# Nanobody substitutions against DsrE

The target was the bacterial sulfur reduction protein DsrE.

Target sequence: MDEQKLLMIMTSGANTPTRCAAPFAMATVAAVMDSEVAMVFNMDGISLLKKGVAENVYALEGGMSALEFLRQAKEAGVSIYACAPALDLYHMTKADLIDEVDEVVGGAWVIEEGYESDMVLTF

Starting nanobody, numbered sequentially along the chain: EVQLVESGGGLVQPGRSLTLSCAASGSTVSKRTMGWYRQAPGKQRELVAAIRALGTEYADSVKGRFTISRDNAKNSIYLQMNSLRPEDTALYYCARKPSFTGEFAYWGQGTQVTVSS

Structure prediction before any mutation:
């Protein structure tokens, strides 16, 4: 089969900076290899989608920010989703989200898309 | 590139049955959301049946008469249409939801089903 579907569930965010580079890099690689790739942000991961946060998150001092990695993934065709319950937990609204977010989704979406995916990775 | 090719349409008398087939290439049918739509002359395209990873869905007008199924080995989906009625006359399309979106966007060319006495 020629098309692969990858869902990445990002639970790590600003509280664990060292976890905030490789997931985006792997998503970018998968998209360049012609997979259909989405990243959905939940738990602490939602913090990376809040305006003003990811540009200050670095896995490696002197390297790229989480926002730069996210933008590279987006440019490669990766779609970006925010979990609605995580917004409430972190006292955020849609207005707080960076422009790169494609849609706010619920748990049912995550489960259905996970069942439809060829691979699901969690970070 | 995803391609969907429908077959199995034809002219049948009311009360008879037909099986429509949709062969997919460029994408697996396994676990994917796929559907059958139909469009009668002068009407909007309407969902007839969908098959998802977790279940199936049918339009009220066809419940109990039509059955959607998939065969992963043949990379195909089917629509078994029983007890056909003249109002089932339409061009039937196989459709696939693109990854991670809620709307069907990949379409076949359609196969004509005509039910007349």
């Amino acid at each position: 089969m020629d098309e692969q579907k990858l869902l990445m569930i990002m639970t790590s965010g600003a509280n664990t900076p060292t976890r905030c580079a490789a997931p985006f890099a792997m998503a970018t690689v998968a998209a360049v290899m012609d997979s259909e790739v989405a990243m959905v942000f939940n738990m602490d991961g939602i913090s990376l989608l809040k305006k003003g946060v990811a540009e200050n998150v670095y896995a490696l001092e002197g390297g790229m920010s989480a926002l730069e990695f996210l933008r590279q993934a987006k440019e490669a065709g990766v779609s970006i989703y925010a979990c609605a319950p995580a917004l409430d937990l972190y006292h955020m609204t849609k207005a707080d989200l960076i422009d790169e977010v494609d849609e706010v989704v619920g748990g049912a979406w995550v489960i259905e898309e996970g069942y439809e995916s060829d691979m699901v990775l969690t970070f | 590139e995803v391609q969907l090719v429908e077959s199995g349409g034809g002219l049948v008398q009311p009360g008879r049955s037909l099986t429509l087939s949709c062969a997919a290439s460029g994408s697996t049918v396994s676990k994917r959301t796929m559907g059958w739509y139909r469009q009668a002359p002068g009407k909007q395209r309407e969902l007839v049946a969908a098959i998802r990873a977790l279940g199936t869905e049918y339009a009220d007008s066809v419940k109990g008469r039509f059955t959607i199924s998939r065969d992963n080995a043949k990379n195909s989906i089917y629509l078994q249409m029983n007890s056909l009625r003249p109002e089932d006359t339409a061009l039937y399309y196989c459709a696939r939801k693109p990854s991670f979106t809620g709307e069907f966007a990949y379409w076949g060319q359609g196969t004509q089903v005509t039910v007349s006495s």

All structures and binding outcomes described here were predicted by computation, and none was measured in an experiment.

## 1. Lysine 31 to asparagine

The first mutant changed the binder's lysine 31 to asparagine, in CDR1, and was favored by the calculation. Lys31 had formed a hydrogen bond to the backbone of target Ser117, whereas Asn31 only grazed target Tyr115 and Glu116. Losing a bond did not explain the gain, although a short, neutral side chain may have been easier to accommodate beside this helix end. The mutant became the running best.

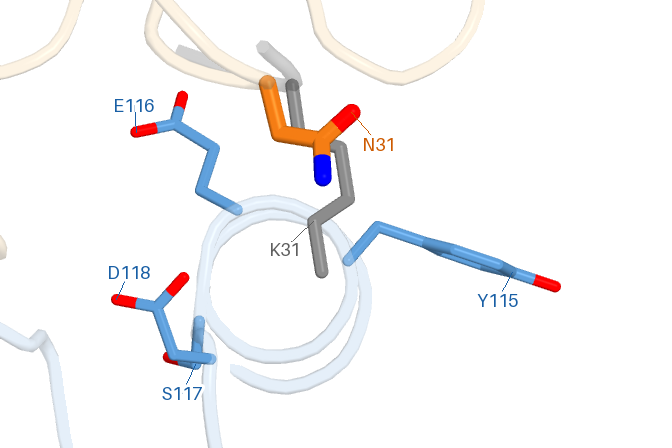
Lysine 31 to asparagine, with the old side chain in gray, the new one in orange, and target Tyr115, Glu116, Ser117 and Asp118 in blue. Throughout, dashed lines are the polar contacts of just the one model drawn; only those that persist from model to model count as bonds in the text.

## 2. Serine 30 to arginine and alanine 53 to tyrosine

Changing serine 30 to arginine in CDR1 and alanine 53 to tyrosine in CDR2 was disfavored. Position 30 had no lasting target contact in either form, and Tyr53 lay against target Tyr115 as Ala53 had. Elsewhere, binder Gly26 and Asn31 gained hydrogen bonds to the target backbone, while binder Ser99 lost its bond to target Glu36. That loss may have outweighed the gains, but neither substitution could be blamed individually. Both were dropped.

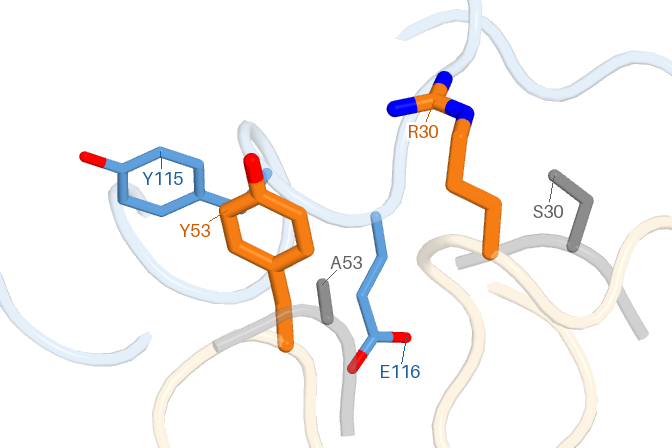
Serine 30 to arginine and alanine 53 to tyrosine, with target Tyr115 and Glu116.

## 3. Serine 99 to aspartate

The CDR3 substitution of serine 99 to aspartate was strongly disfavored by the calculation. Ser99 had rested against target Lys5 and Glu36 and hydrogen-bonded to the latter. The mutant could not be placed reliably on the target. A likely reason was that a hydroxyl able to donate a bond to Glu36 had become a carboxylate that would repel it. The running best kept Ser99.

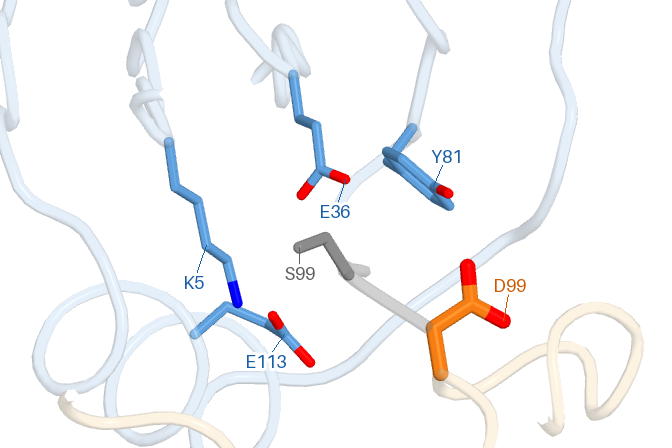
Serine 99 to aspartate, overlaid on the earlier pose, with target Lys5, Glu36, Tyr81 and Glu113.

## 4. Asparagine 31 to aspartate and alanine 53 to valine

This mutant combined asparagine 31 to aspartate with alanine 53 to valine, and the calculation disfavored it heavily. Both original residues had sat by target Tyr115, with Asn31 also skimming Glu116. No dependable arrangement emerged for the new complex. Negative charge near target Glu116 and Asp118 may have been repelled, or the branched valine may have crowded Tyr115. Neither substitution was kept.

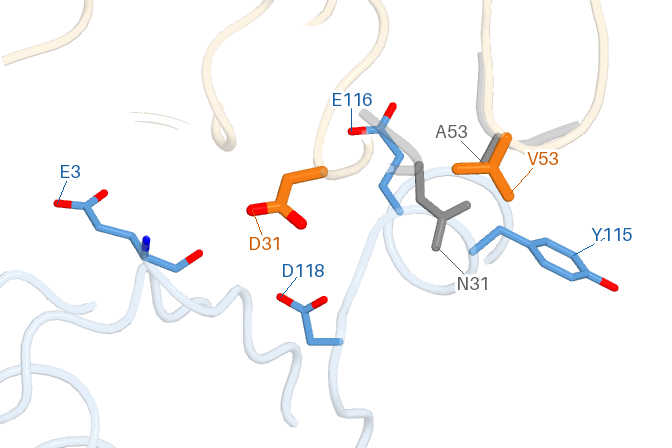
Asparagine 31 to aspartate and alanine 53 to valine, overlaid on the earlier pose, with target Glu3, Tyr115, Glu116 and Asp118.

## 5. Asparagine 31 to lysine and alanine 53 to tyrosine

Returning asparagine 31 to lysine while changing alanine 53 to tyrosine gave a disfavored mutant. Lys31 recovered its hydrogen bond to the backbone of target Ser117, and Tyr53 kept the contact with target Tyr115. The result agreed with the earlier preference for asparagine, though the tyrosine might also have contributed. The running best stood.

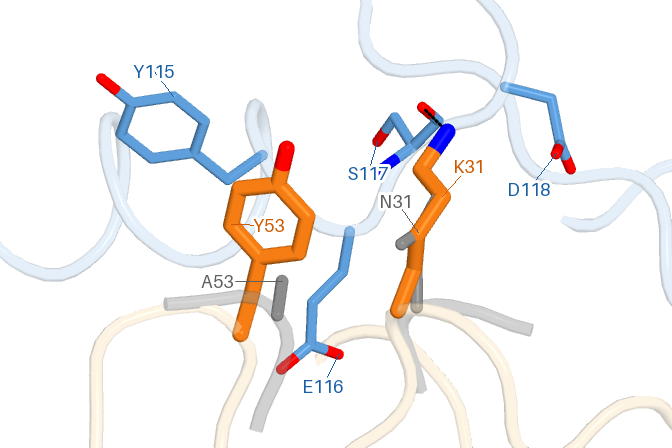
Asparagine 31 to lysine and alanine 53 to tyrosine, with target Tyr115, Glu116, Ser117 and Asp118.

## 6. Threonine 101 to lysine and glycine 102 to proline

Two CDR3 substitutions, threonine 101 to lysine and glycine 102 to proline, were together favored by the calculation. Thr101 had brushed target Glu113, and Lys101 brushed both Glu113 and Tyr81, while position 102 made no stable contact before or after. The backbone of binder Phe100 gained a hydrogen bond to target Trp109, and binder Arg52 lost a salt bridge to target Glu112.

Proline restricts backbone motion and may have steadied the loop, while lysine may have suited the acidic surroundings. Their effects were not separated, and both entered the running best.

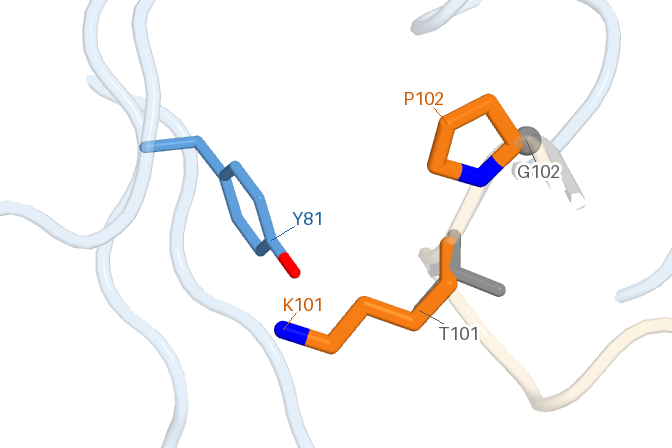
Threonine 101 to lysine and glycine 102 to proline, with target Tyr81.

## 7. Glutamate 57 to aspartate and alanine 105 to aspartate

Glutamate 57 to aspartate in CDR2, paired with alanine 105 to aspartate in CDR3, was disfavored by a wide margin. Neither position held a persistent target contact in either design, so the contacts offered no explanation. The running best was unchanged.

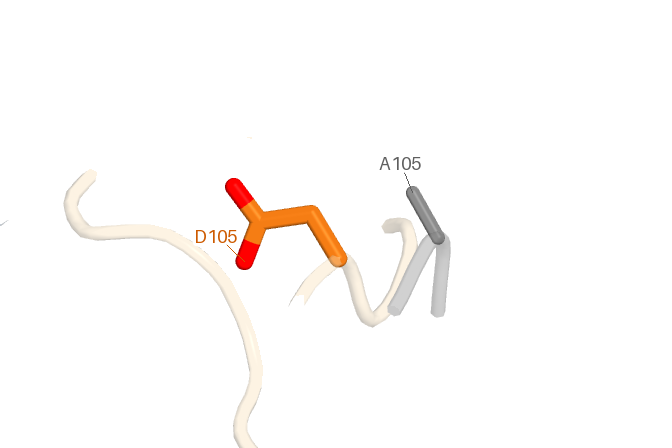
Alanine 105 to aspartate, with no target residue near enough to be drawn.

## 8. Alanine 105 to aspartate

On its own, alanine 105 to aspartate was disfavored, though less severely than the preceding pair. Asp105 again did not engage the target. The added negative charge might have disturbed CDR3 or acted at a distance on the acidic target surface. The comparison suggested that Asp57 had added to the penalty, at least alongside Asp105. Ala105 was retained.

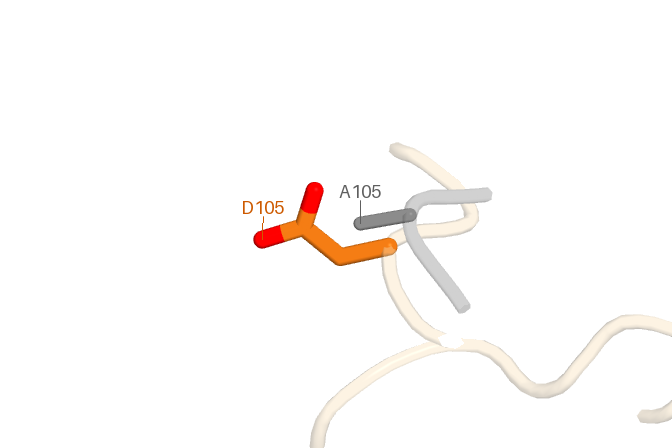
Alanine 105 to aspartate, with no target residue within drawing range.

## 9. Leucine 54 to phenylalanine

Changing leucine 54 to phenylalanine in CDR2 left the prediction essentially unchanged. Each side chain leaned on target Tyr115, and the aromatic ring found no new partner. Either hydrophobic group apparently served this contact, and the running best kept Leu54.

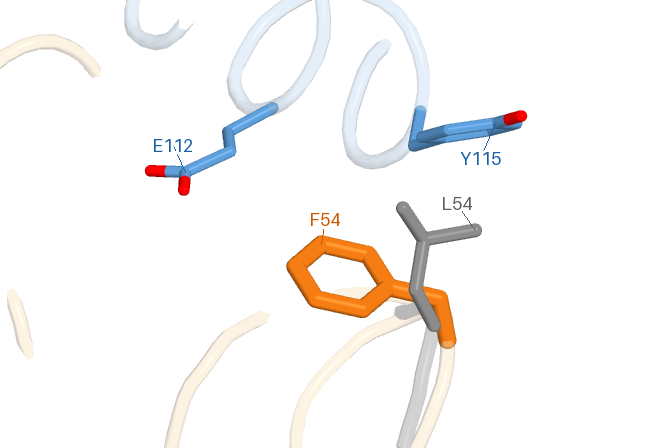
Leucine 54 to phenylalanine, with target Glu112 and Tyr115.

## 10. Asparagine 31 to glutamate and lysine 101 to histidine

With asparagine 31 to glutamate and lysine 101 to histidine, the mutant was strongly disfavored. The binder shifted on the target. Position 31 left target Tyr115 and Glu116 to lie against Ala108 and Trp109, and position 101 exchanged its light contact with target Tyr81 and Glu113 for one with Ser79.

Binder Arg32 gained salt bridges to target Glu113 and Glu116 but lost its links to Asp118 and the Glu116 backbone. Binder Leu54 reached target Val104, and binder Thr33 lost its hydrogen bond to target Glu116. An acid at position 31 may have pushed CDR1 from its acidic site, although removing the lysine could also have mattered. Both substitutions were discarded.

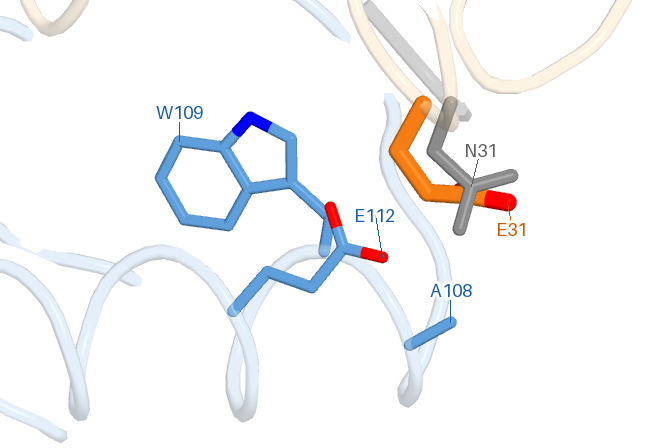
Asparagine 31 to glutamate, with the old binder overlaid on the new pose beside target Ala108, Trp109 and Glu112.

## 11. Arginine 32 to lysine and threonine 33 to histidine

In CDR1, arginine 32 to lysine came with threonine 33 to histidine, and the calculation sharply disfavored the pair. Arg32 had lain along target Lys5 despite their like charges, bonded to the Glu116 backbone and formed a salt bridge with Asp118. Lys32 preserved only the salt bridge. His33 merely grazed target Glu116, to which Thr33 had hydrogen-bonded.

In CDR3, Lys97 lost its salt bridge to target Glu116, and Ser99 lost its packing against target Lys5 and its bond to Glu36. New salt bridges from binder Arg52 to target Glu112 and Glu113 did not compensate. Keeping the charge was apparently insufficient without the original hydrogen bonds, and the running best stayed as it was.

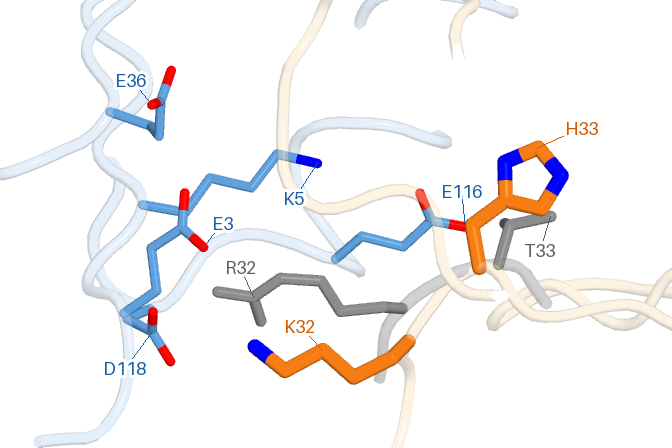
Arginine 32 to lysine and threonine 33 to histidine, with target Glu3, Lys5, Glu36, Glu116 and Asp118.

## 12. Glutamate 57 to aspartate and proline 98 to alanine

Glutamate 57 to aspartate in CDR2, paired with proline 98 to alanine in CDR3, was favored. Neither position contacted the target consistently before or after, leaving the gain unexplained by contacts. Removing proline may have let the loop settle between binder Lys97 and Ser99, but that substitution was never tested alone. Asp57 had now appeared in both a favored and a disfavored pair, so its role remained uncertain. Both substitutions joined the running best.

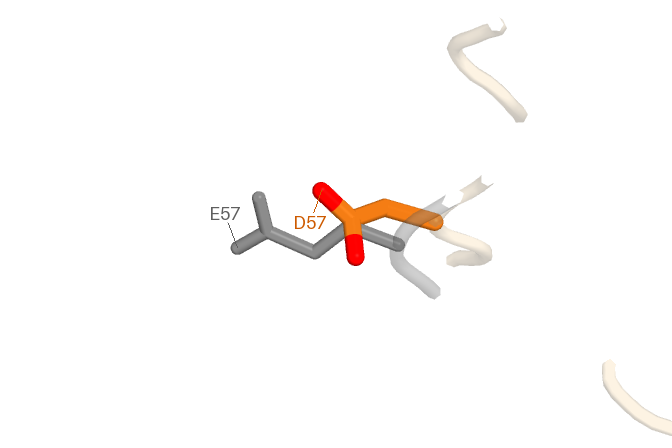
Glutamate 57 to aspartate, with no target residue close enough to appear.

## 13. Phenylalanine 100 to tyrosine

When CDR3 changed from phenylalanine 100 to tyrosine, the calculation disfavored the result. Phe100 had nestled among the target's strand residues Lys5, Leu7, Glu36, Val37, Ala38 and Tyr81 and its helix residues Trp109 and Glu113. Tyr100 added hydrogen bonds to the backbones of target Leu6 and Glu36, but lost the contact with Leu7 and the bond from its own backbone to Glu113. Fitting a hydroxyl into this largely nonpolar pocket probably cost more than the new bonds returned. Phe100 stayed.

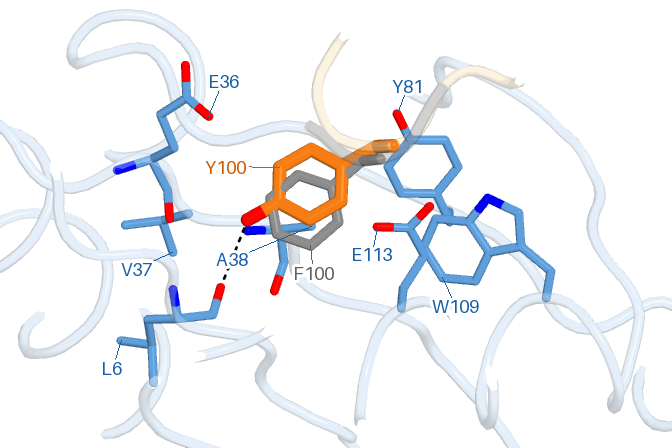
Phenylalanine 100 to tyrosine, with target Leu6, Glu36, Val37, Ala38, Tyr81, Trp109 and Glu113.

## 14. Lysine 101 to arginine

Lysine 101 to arginine was neither favored nor disfavored. Arg101 kept the glancing contacts with target Tyr81 and Glu113 and added one with Ser79, while binder Ser99 lost its hydrogen bond to target Glu36. Either basic residue seemed acceptable here, and losing that bond evidently did not always bring a net penalty. Lys101 remained in the running best.

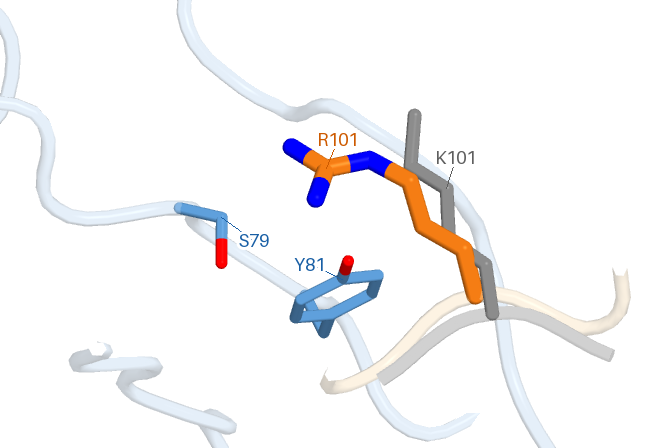
Lysine 101 to arginine, with target Ser79 and Tyr81.

## 15. Serine 27 to arginine

The CDR1 substitution of serine 27 to arginine was disfavored by the calculation. Ser27 had only skimmed target Glu3, whereas Arg27 formed salt bridges with Glu3 and Glu36. These contacts did not account for the outcome, though immobilizing and desolvating a long, charged side chain can cost more than a surface salt bridge repays. The substitution was not carried forward.

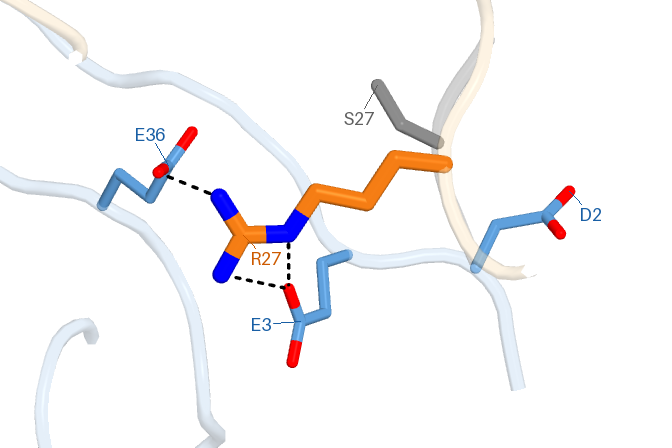
Serine 27 to arginine, with target Asp2, Glu3 and Glu36.

## 16. Threonine 28 to tyrosine and phenylalanine 100 to histidine

Combining threonine 28 to tyrosine in CDR1 with phenylalanine 100 to histidine in CDR3 was heavily disfavored. Thr28 had made only marginal contact with target Asp118, while Phe100 had filled the pocket between the target's strands and helix. The mutant yielded no trustworthy model of the complex. The smaller, more polar ring at position 100 was the likelier cause, but Tyr28 could not be excluded. Neither was kept.

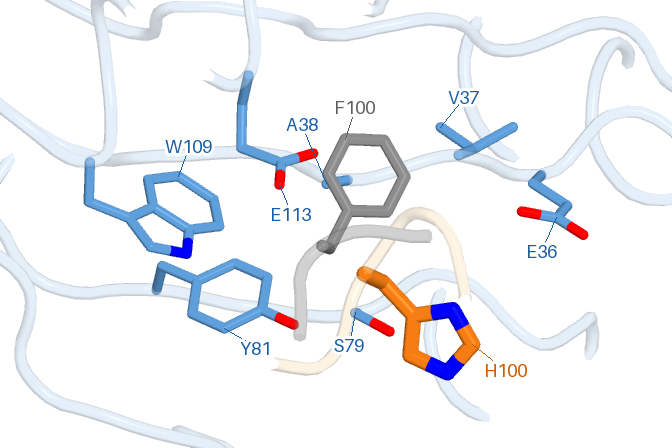
Phenylalanine 100 to histidine, overlaid on the earlier pose, with target Glu36, Val37, Ala38, Ser79, Tyr81, Trp109 and Glu113.

## The final design and the target's preferences

The overall best was mutant 12: EVQLVESGGGLVQPGRSLTLSCAASGSTVSNRTMGWYRQAPGKQRELVAAIRALGTDYADSVKGRFTISRDNAKNSIYLQMNSLRPEDTALYYCARKASFKPEFAYWGQGTQVTVSS

It carried lysine 31 to asparagine, glutamate 57 to aspartate, proline 98 to alanine, threonine 101 to lysine and glycine 102 to proline. The calculation favored it greatly over the starting nanobody, and its interface was predicted with moderate confidence.

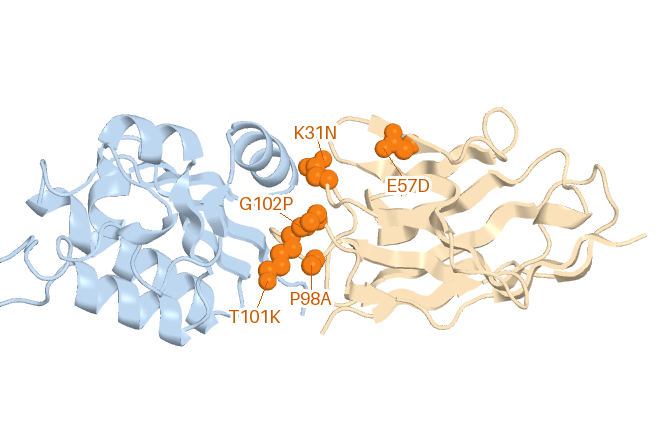
The final complex, with the target in pale blue, the binder in pale orange and the side chains that differ from the start as orange spheres.

The predictions favored a nonpolar aromatic anchor surrounded by polar and basic partners for the target's acids. Binder Phe100 was that anchor, in a pocket lined by target residues including Leu7, Ala38, Tyr81 and Trp109. Beside it, Ser99 offered a small hydroxyl to target Glu36, Lys97 paired with target Glu113 and Glu116, and Arg96 paired with target Glu3. In CDR1, the guanidinium-bearing Arg32 and the small, polar Thr33 held the target around Glu116 and Asp118, while the Gly26 backbone bonded to that of target Glu3. In CDR2, Ala53 and a hydrophobic residue at 54, either leucine or phenylalanine, covered target Tyr115.

The computed gains came at the edges of this core, in mutants with neutral asparagine at 31, with Lys101 and Pro102 together, and with Asp57 and Ala98 together. The predictions disfavored aspartate at 99 or 105, tyrosine at 100 and arginine at 27. They also went against mutants with an acid at 31, a larger residue at 53, histidine at 100, or replacements for Arg32 and Thr33, although these were tested only in pairs. Overall, they favored preserving the anchor and its polar network and avoiding added negative charge, and an extra hydrogen bond or salt bridge did not guarantee better predicted binding.